The target was the CRP-like cAMP-binding protein of Salinibacter ruber, possibly a single domain of it.

Target sequence: MTERLARYLVEQVPTVLDNPPTVLTVELDIPKSVLAAELGTVPETLSRALRTLQDKDLIRTEDADIVLTDVRGLRHLVDSA

Starting nanobody, numbered sequentially along the chain: QVQLQESGGGLVQAGGSLRLSCATSTHIFSFKAIAWFRQAPGKEREFVAVLIIGVRYTDYANSVKNRFTISRDNAKNTVYLQMNSLKPEDTAVYYCAAAVQRISSYDPEEYDNWGQGTQVTVSS

Backbone model:
Amino acid sequence: MTERLARYLVEQVPTVLDNPPTVLTVELDIPKSVLAAELGTVPETLSRALRTLQDKDLIRTEDADIVLTDVRGLRHLVDSA
Amino acid sequence: QVQLQESGGGLVQAGGSLRLSCATSTHIFSFKAIAWFRQAPGKEREFVAVLIIGVRYTDYANSVKNRFTISRDNAKNTVYLQMNSLKPEDTAVYYCAAAVQRISSYDPEEYDNWGQGTQVTVSS
Repeated sequence: MTERLARYLVEQVPTVLDNPPTVLTVELDIPKSVLAAELGTVPETLSRALRTLQDKDLIRTEDADIVLTDVRGLRHLVDSA
Repeated sequence: QVQLQESGGGLVQAGGSLRLSCATSTHIFSFKAIAWFRQAPGKEREFVAVLIIGVRYTDYANSVKNRFTISRDNAKNTVYLQMNSLKPEDTAVYYCAAAVQRISSYDPEEYDNWGQGTQVTVSS
């Protein structure tokens, strides 16, 4: 699940940027329960995946938003899986 | 089926301000990007500003940086262009455009939906 969440977040990064910013806020326009369903999981499993990425210093949560604190690190996680 | 409607254009003195609105007929999050373009008489349509949907990311043409601000109100399905410190060179028809697919450039061809345009005239 952590890889699927990281892939979702990386897919939100604008493709017009050849060198994207290190820090980027992803705005969730849907509740986390809906996001969990879209990723094929339940809210508790999504919450654990978010904590895992946050513990790795790859993201930070702010209310409904997810701040990608290391976009390149997220991409490496997705590419190495 | 998607409709974009610009408003807020008009005549203003140099140094003045205007706020353009782009109302969409559907929820903003159904798009991947919403942008403003402008076209002066005899010139090609040029990029002004873009707001990427799903992230907090905006970008601007160099000629309008620090003078124009693109923003949105999700509850109203509306995108705004705040235009400050207006110059005669800003005189143009301003178009709102929306893309349903991720964009890879700021070119007008990336956008599927266009408004009819609103005239902005800046007198010296």

All structures and binding outcomes here were predicted computationally, and none was measured.

## Design 1: p.Lys32Arg

The binder's Lys32, in CDR1, had no stable contact with the target. Per the model, p.Lys32Arg probably did not alter affinity, so the starting nanobody remained the current lead. Arg32 only grazed target Glu11 and Gln12, apparently too lightly to matter.

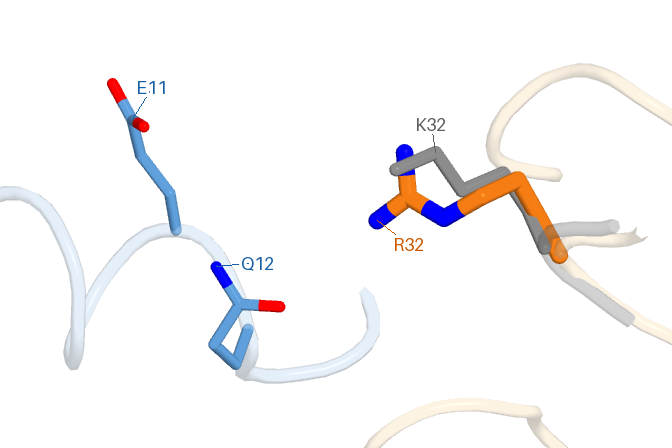
The p.Lys32Arg edit near target Glu11 and Gln12, with the old side chain gray, the new one orange and target residues blue. Each close-up shows one of several predicted models, with close polar atoms joined by dashes; the description keeps to bonds found in a majority of the models.

## Design 2: p.Ser105Phe

Ser105 in CDR3 brushed target Val16. With p.Ser105Phe, predicted binding was neither tighter nor looser. The ring packed against Val16 and binder Tyr57 reached target Pro21, but the backbone of binder Ile103 lost its hydrogen bond to target Thr15, perhaps cancelling the gains.

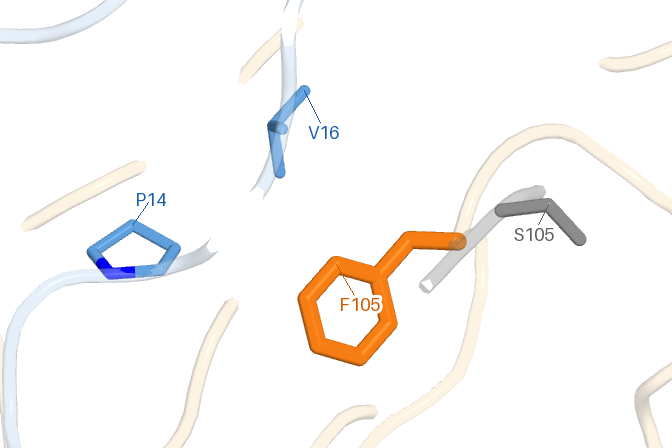
The p.Ser105Phe edit beside target Pro14 and Val16.

## Design 3: p.Arg102Ser

Arg102 in CDR3 hydrogen-bonded to the target backbone at Glu11 and Val13. Carrying p.Arg102Ser, the binder was expected to attach about as firmly. Serine hardly reached target Thr15, but a new backbone hydrogen bond between binder Ile103 and target Val16 may have compensated.

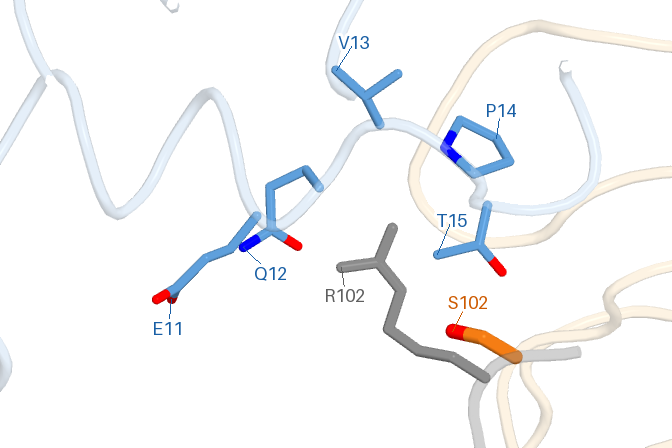
The p.Arg102Ser edit with target Glu11 through Thr15.

## Design 4: p.Gly54His and p.Val55Tyr

In CDR2, Gly54 shared a backbone hydrogen bond with target Glu27, while Val55 nestled against target Gln12, Pro14, Leu24 and Val26. Benchmarked against the current lead, the double variant ranked lower for predicted binding. It could not be placed reliably on the target. Crowding was plausible, but neither edit could be singled out.

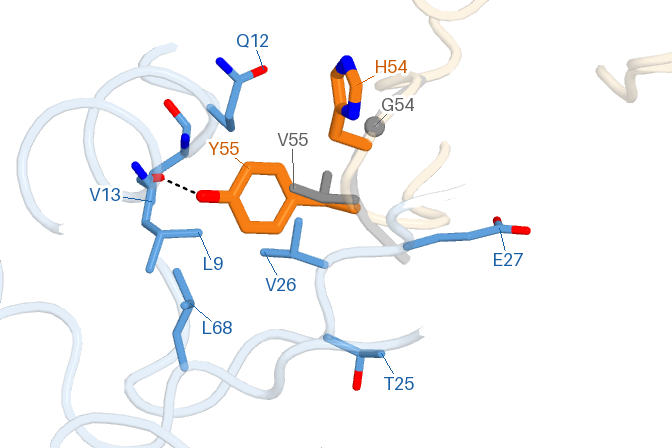
The p.Gly54His and p.Val55Tyr edits amid target residues including Gln12, Val26 and Glu27.

## Design 5: p.Phe29Leu

Phe29 in CDR1 rested against target Asp29. The computed effect of p.Phe29Leu on binding was neutral. Leucine kept that contact, suggesting that it did not require an aromatic ring.

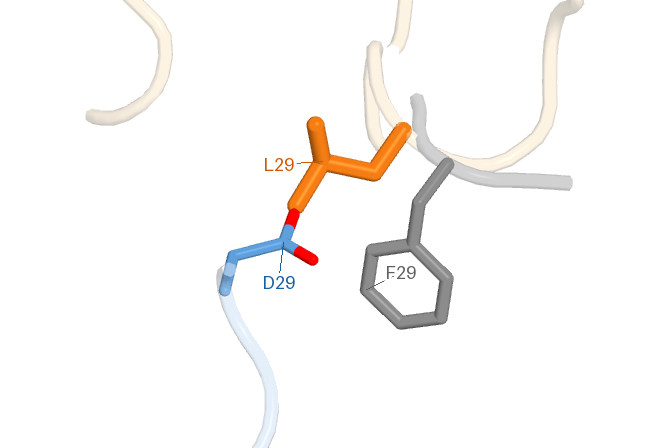
The p.Phe29Leu edit beside target Asp29.

## Design 6: p.Gly54Asp

Binder Gly54 met target Glu27 backbone to backbone. Introduced there, p.Gly54Asp was a predicted setback for binding. No dependable pose emerged, so repulsion between aspartate and the acidic Glu27 remained only a possible explanation.

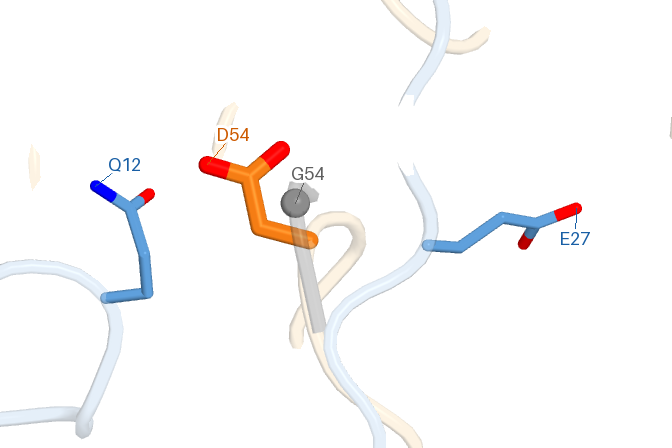
The p.Gly54Asp edit with target Gln12 and Glu27.

## Design 7: p.Arg102Asp

Binder Arg102 reached the target backbone at Glu11 and Val13. Per the model, p.Arg102Asp probably boosted affinity, and this design became the current lead.

Asp102 packed against target Pro14 and Thr15, hydrogen-bonding to both the backbone and side chain of Thr15. Binder Ile103 traded its Thr15 bond for a backbone bond with target Val16. Serine had also produced that Val16 bond without benefit, so aspartate's own contacts likely made the difference.

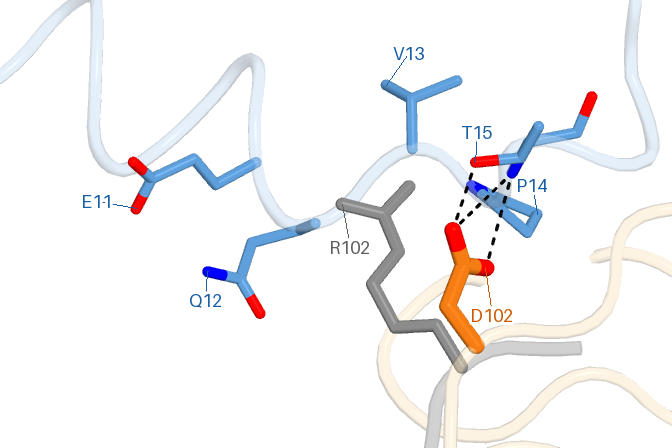
The p.Arg102Asp edit with target Glu11 through Thr15.

## Design 8: p.Ile103Pro

Ile103 in CDR3 now held target Val16 through packing and a backbone hydrogen bond. In the prediction, p.Ile103Pro likely made the binder looser than the current lead. Proline only skimmed target Thr15 and Val16. It lacks an amide hydrogen and restricts the backbone, and either property could have disrupted the pairing.

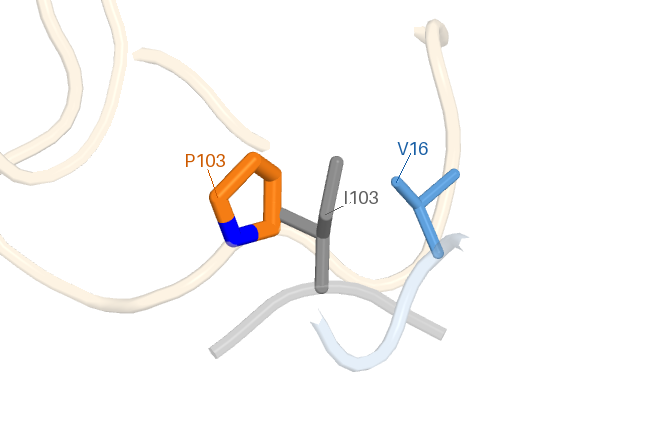
The p.Ile103Pro edit beside target Val16.

## Design 9: p.Phe29Arg and p.Ser105Ile

Binder Phe29 lay against target Asp29, and binder Ser105 grazed target Val16. Carrying both edits, the binder was expected to attach less firmly.

Arg29 formed salt bridges with target Glu27 and Asp29 and bonded to the Glu27 backbone, while Ile105 packed against Val16. However, binder Ile103 and Tyr106 both lost their hold on Val16. That loss may have outweighed the new contacts, although neither edit was tested alone.

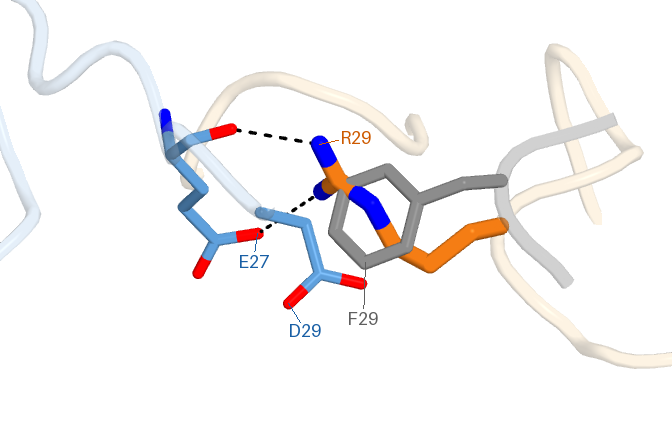
The p.Phe29Arg edit with target Glu27 and Asp29.

## Design 10: p.Asp102Gly

Binder Asp102 engaged target Pro14 and Thr15. Judged against the current lead, the effect of p.Asp102Gly was a large reduction in predicted binding. The complex could not be modelled with confidence. Removing the side chain presumably sacrificed its contacts and may have made CDR3 more flexible.

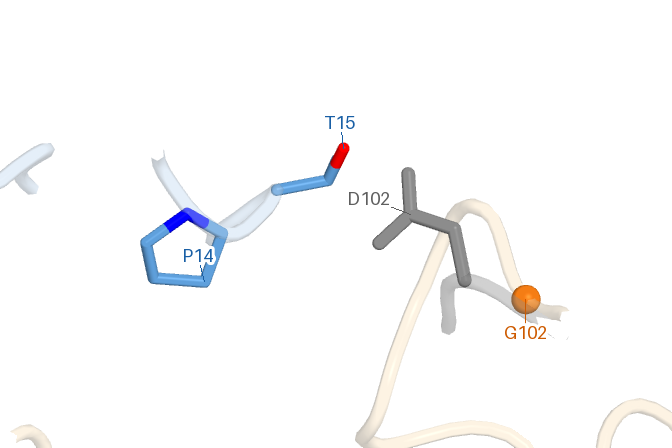
The p.Asp102Gly edit beside target Pro14 and Thr15.

## Design 11: p.Ser30Asp

Ser30 in CDR1 had no persistent partner on the target. Introduced here, p.Ser30Asp was a neutral change for modelled binding. Aspartate found no partner either, which probably explained why its charge was tolerated.

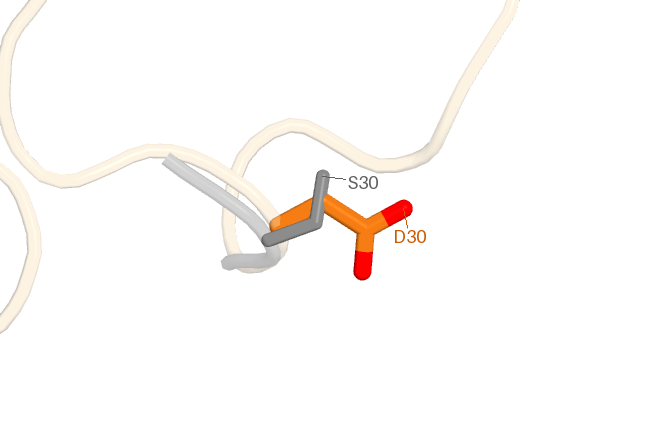
The p.Ser30Asp edit, with no target residue near enough to draw.

## Design 12: p.Tyr57Trp

In the current lead, Tyr57 of CDR2 covered target Leu17, Pro21 and Leu24. Per the model, p.Tyr57Trp probably left affinity unchanged. Tryptophan kept both leucines but lost Pro21, so this hydrophobic patch seemed to accept a larger ring without rewarding it.

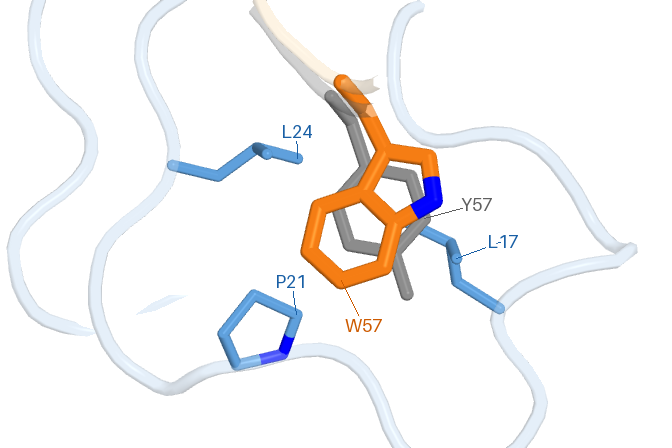
The p.Tyr57Trp edit with target Leu17, Pro21 and Leu24.

## Design 13: p.Ile52Phe

Ile52 in CDR2 leaned on target Pro14. The p.Ile52Phe edit gave a binder predicted to be tighter, and it joined Asp102 in the current lead. Phe52 touched target Val16 as well as Pro14, so its ring probably buried more of this nonpolar surface than isoleucine could.

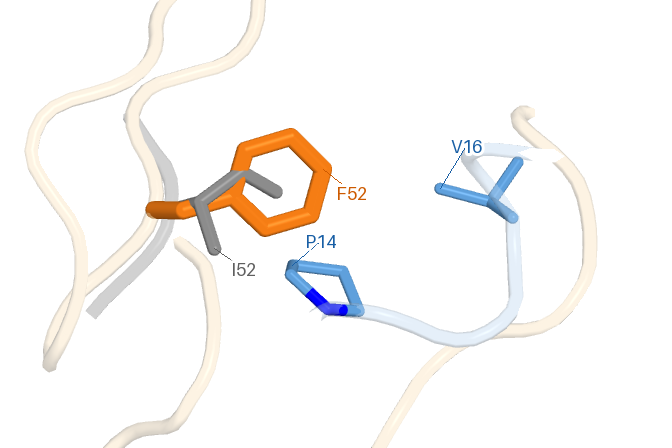
The p.Ile52Phe edit beside target Pro14 and Val16.

## Design 14: p.Tyr57Phe and p.Asp102Gly

Binder Tyr57 contacted target Leu17, Pro21 and Leu24, while binder Asp102 held target Pro14 and Thr15. With both edits, the binder was expected to attach less firmly.

Phe57 preserved the packing, whereas Gly102 made no lasting contact, although binder Ile103 regained its bond to Thr15. Given design 10, glycine was the likelier cause.

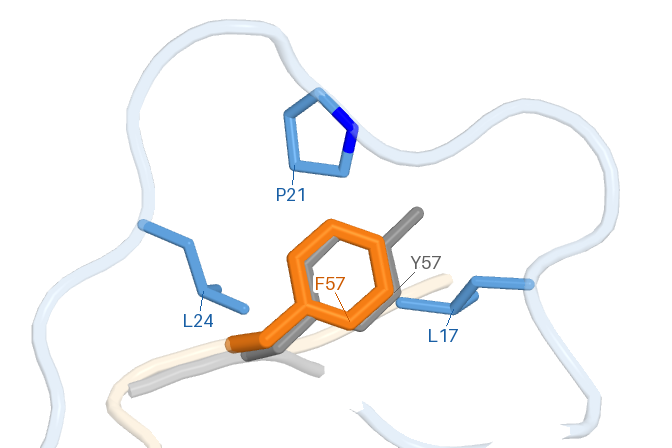
The p.Tyr57Phe edit with target Leu17, Pro21 and Leu24.

## Design 15: p.Gly54Ala

Binder Gly54 still paired with the backbone of target Glu27. Against the current lead, the p.Gly54Ala variant ranked about equally for predicted binding. Alanine retained the hydrogen bond, suggesting that glycine's unusual flexibility was unnecessary here.

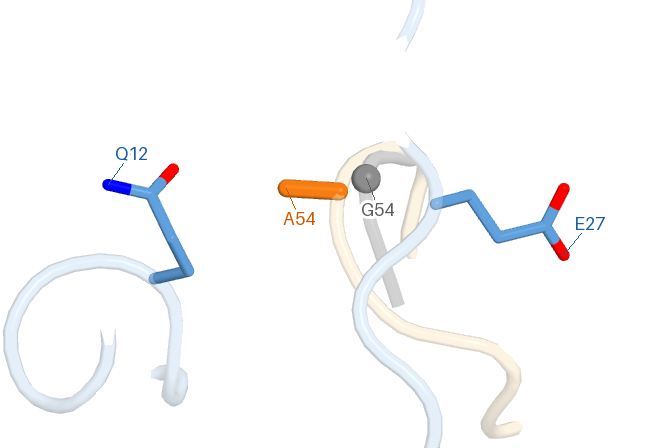
The p.Gly54Ala edit with target Gln12 and Glu27.

## Design 16: p.Tyr106Asp

Tyr106 in CDR3 packed against target Val16. The computed effect of p.Tyr106Asp was a reduction in binding. Asp106 kept no stable contact, probably because a short, charged side chain could not replace a ring against valine.

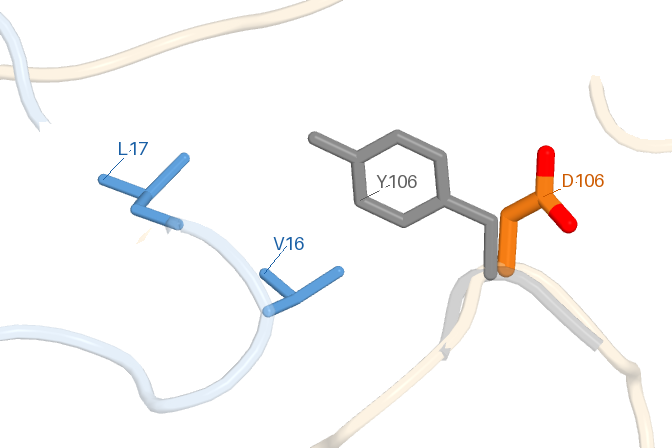
The p.Tyr106Asp edit near target Val16 and Leu17.

## Design 17: p.Val55Phe

Binder Val55 sat among target Gln12, Pro14, Leu24 and Val26. Introduced there, p.Val55Phe was a major setback for predicted binding. The ring lost Gln12, kept the others and added target Val13 and Thr25. These contacts alone did not explain the drop, but the ring may have strained a site sized for valine.

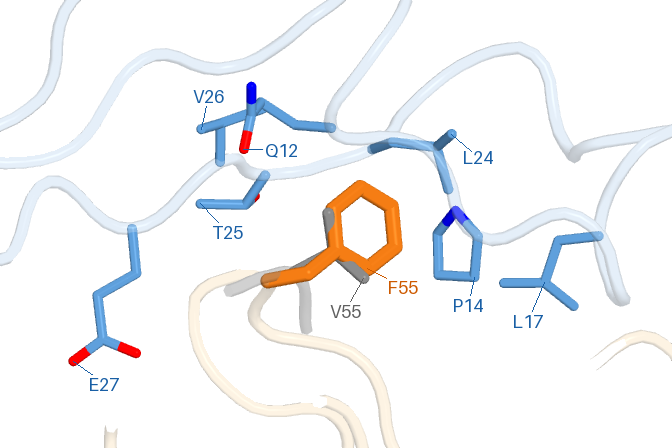
The p.Val55Phe edit amid target residues including Gln12, Pro14, Leu24 and Val26.

## Design 18: p.Lys32Arg and p.Gly54Arg

Binder Lys32 lacked a steady partner, and binder Gly54 offered only its backbone bond to target Glu27. Per the model, the pair probably boosted affinity, and both edits entered the current lead.

Arg32 hydrogen-bonded to the target backbone at Glu11 and Gln12. Arg54 kept the Glu27 bond and packed against Gln12, while binder Phe29 gained target Glu27 and Leu28. Positive charge may have suited this acidic neighbourhood. Arg32 had been neutral in the starting nanobody, but Arg54 was never tested alone, so the credit stayed with the pair.

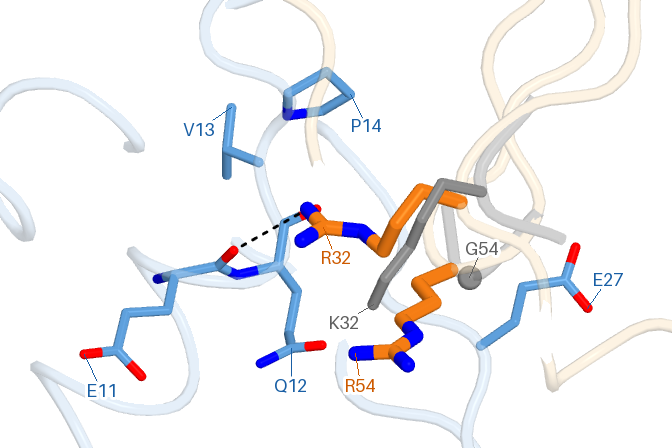
The p.Lys32Arg and p.Gly54Arg edits with target Glu11 through Pro14 and Glu27.

## Design 19: p.Ile53Thr and p.Asp102Gln

Ile53 in CDR2 brushed target Glu27, and binder Asp102 engaged target Pro14 and Thr15. Together, the edits left predicted binding neither tighter nor looser, and they were not kept.

Thr53 remained peripheral. Gln102 packed against Pro14 and Thr15 and bonded to the target backbone at Glu11, Val13 and Thr15, plausibly standing in for aspartate. Binder Arg54 gained a hydrogen bond to target Gln12, while binder Arg32 lost its bond there.

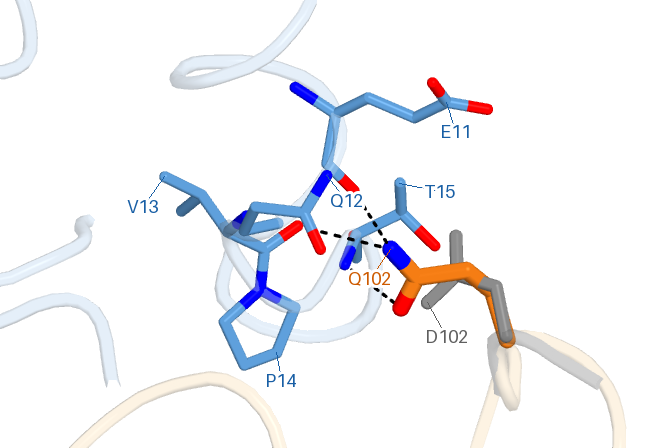
The p.Asp102Gln edit with target Glu11 through Thr15.

## What the predictions favored

Design 18 was the best overall, carrying p.Lys32Arg, p.Ile52Phe, p.Gly54Arg and p.Arg102Asp. It ranked far above the start for predicted binding, with a confidently modelled interface.

Final sequence: QVQLQESGGGLVQAGGSLRLSCATSTHIFSFRAIAWFRQAPGKEREFVAVLFIRVRYTDYANSVKNRFTISRDNAKNTVYLQMNSLKPEDTAVYYCAAAVQDISSYDPEEYDNWGQGTQVTVSS

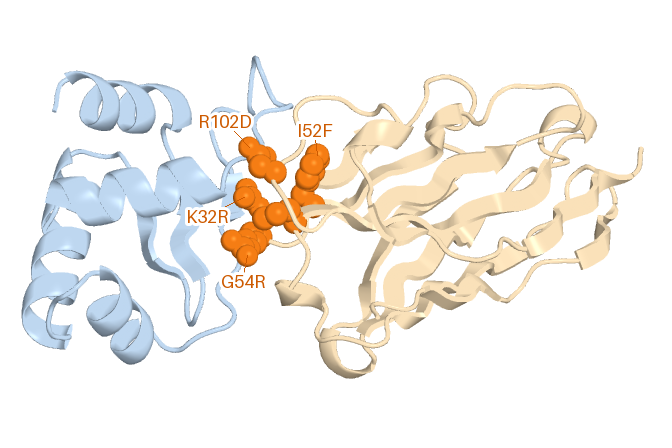
The final complex, with the target pale blue, the binder pale orange and side chains that differ from the start as orange spheres.

Along the target loop from Pro14 to Val16, the predictions favored a polar side chain at binder position 102 that could pack and hydrogen-bond to Thr15: aspartate, or possibly glutamine. They also favored hydrophobic cover for target Val16 from binder Phe52, Ile103 and Tyr106.

Along the target stretch from Leu24 to Glu27, the favored binder made backbone bonds through positions 54 and 56, with a compact valine at 55 and an aromatic ring at 57. Arginines at 32 and 54 helped as a pair. Binder Arg56 and framework Arg72 formed salt bridges to target Glu27, and Arg56 also to target Asp65, though neither arginine was varied.

The predictions argued against phenylalanine at binder position 55, aspartate at 54 or 106, glycine at 102 and proline at 103, and against gaining contacts at the expense of the existing hold on target Val16.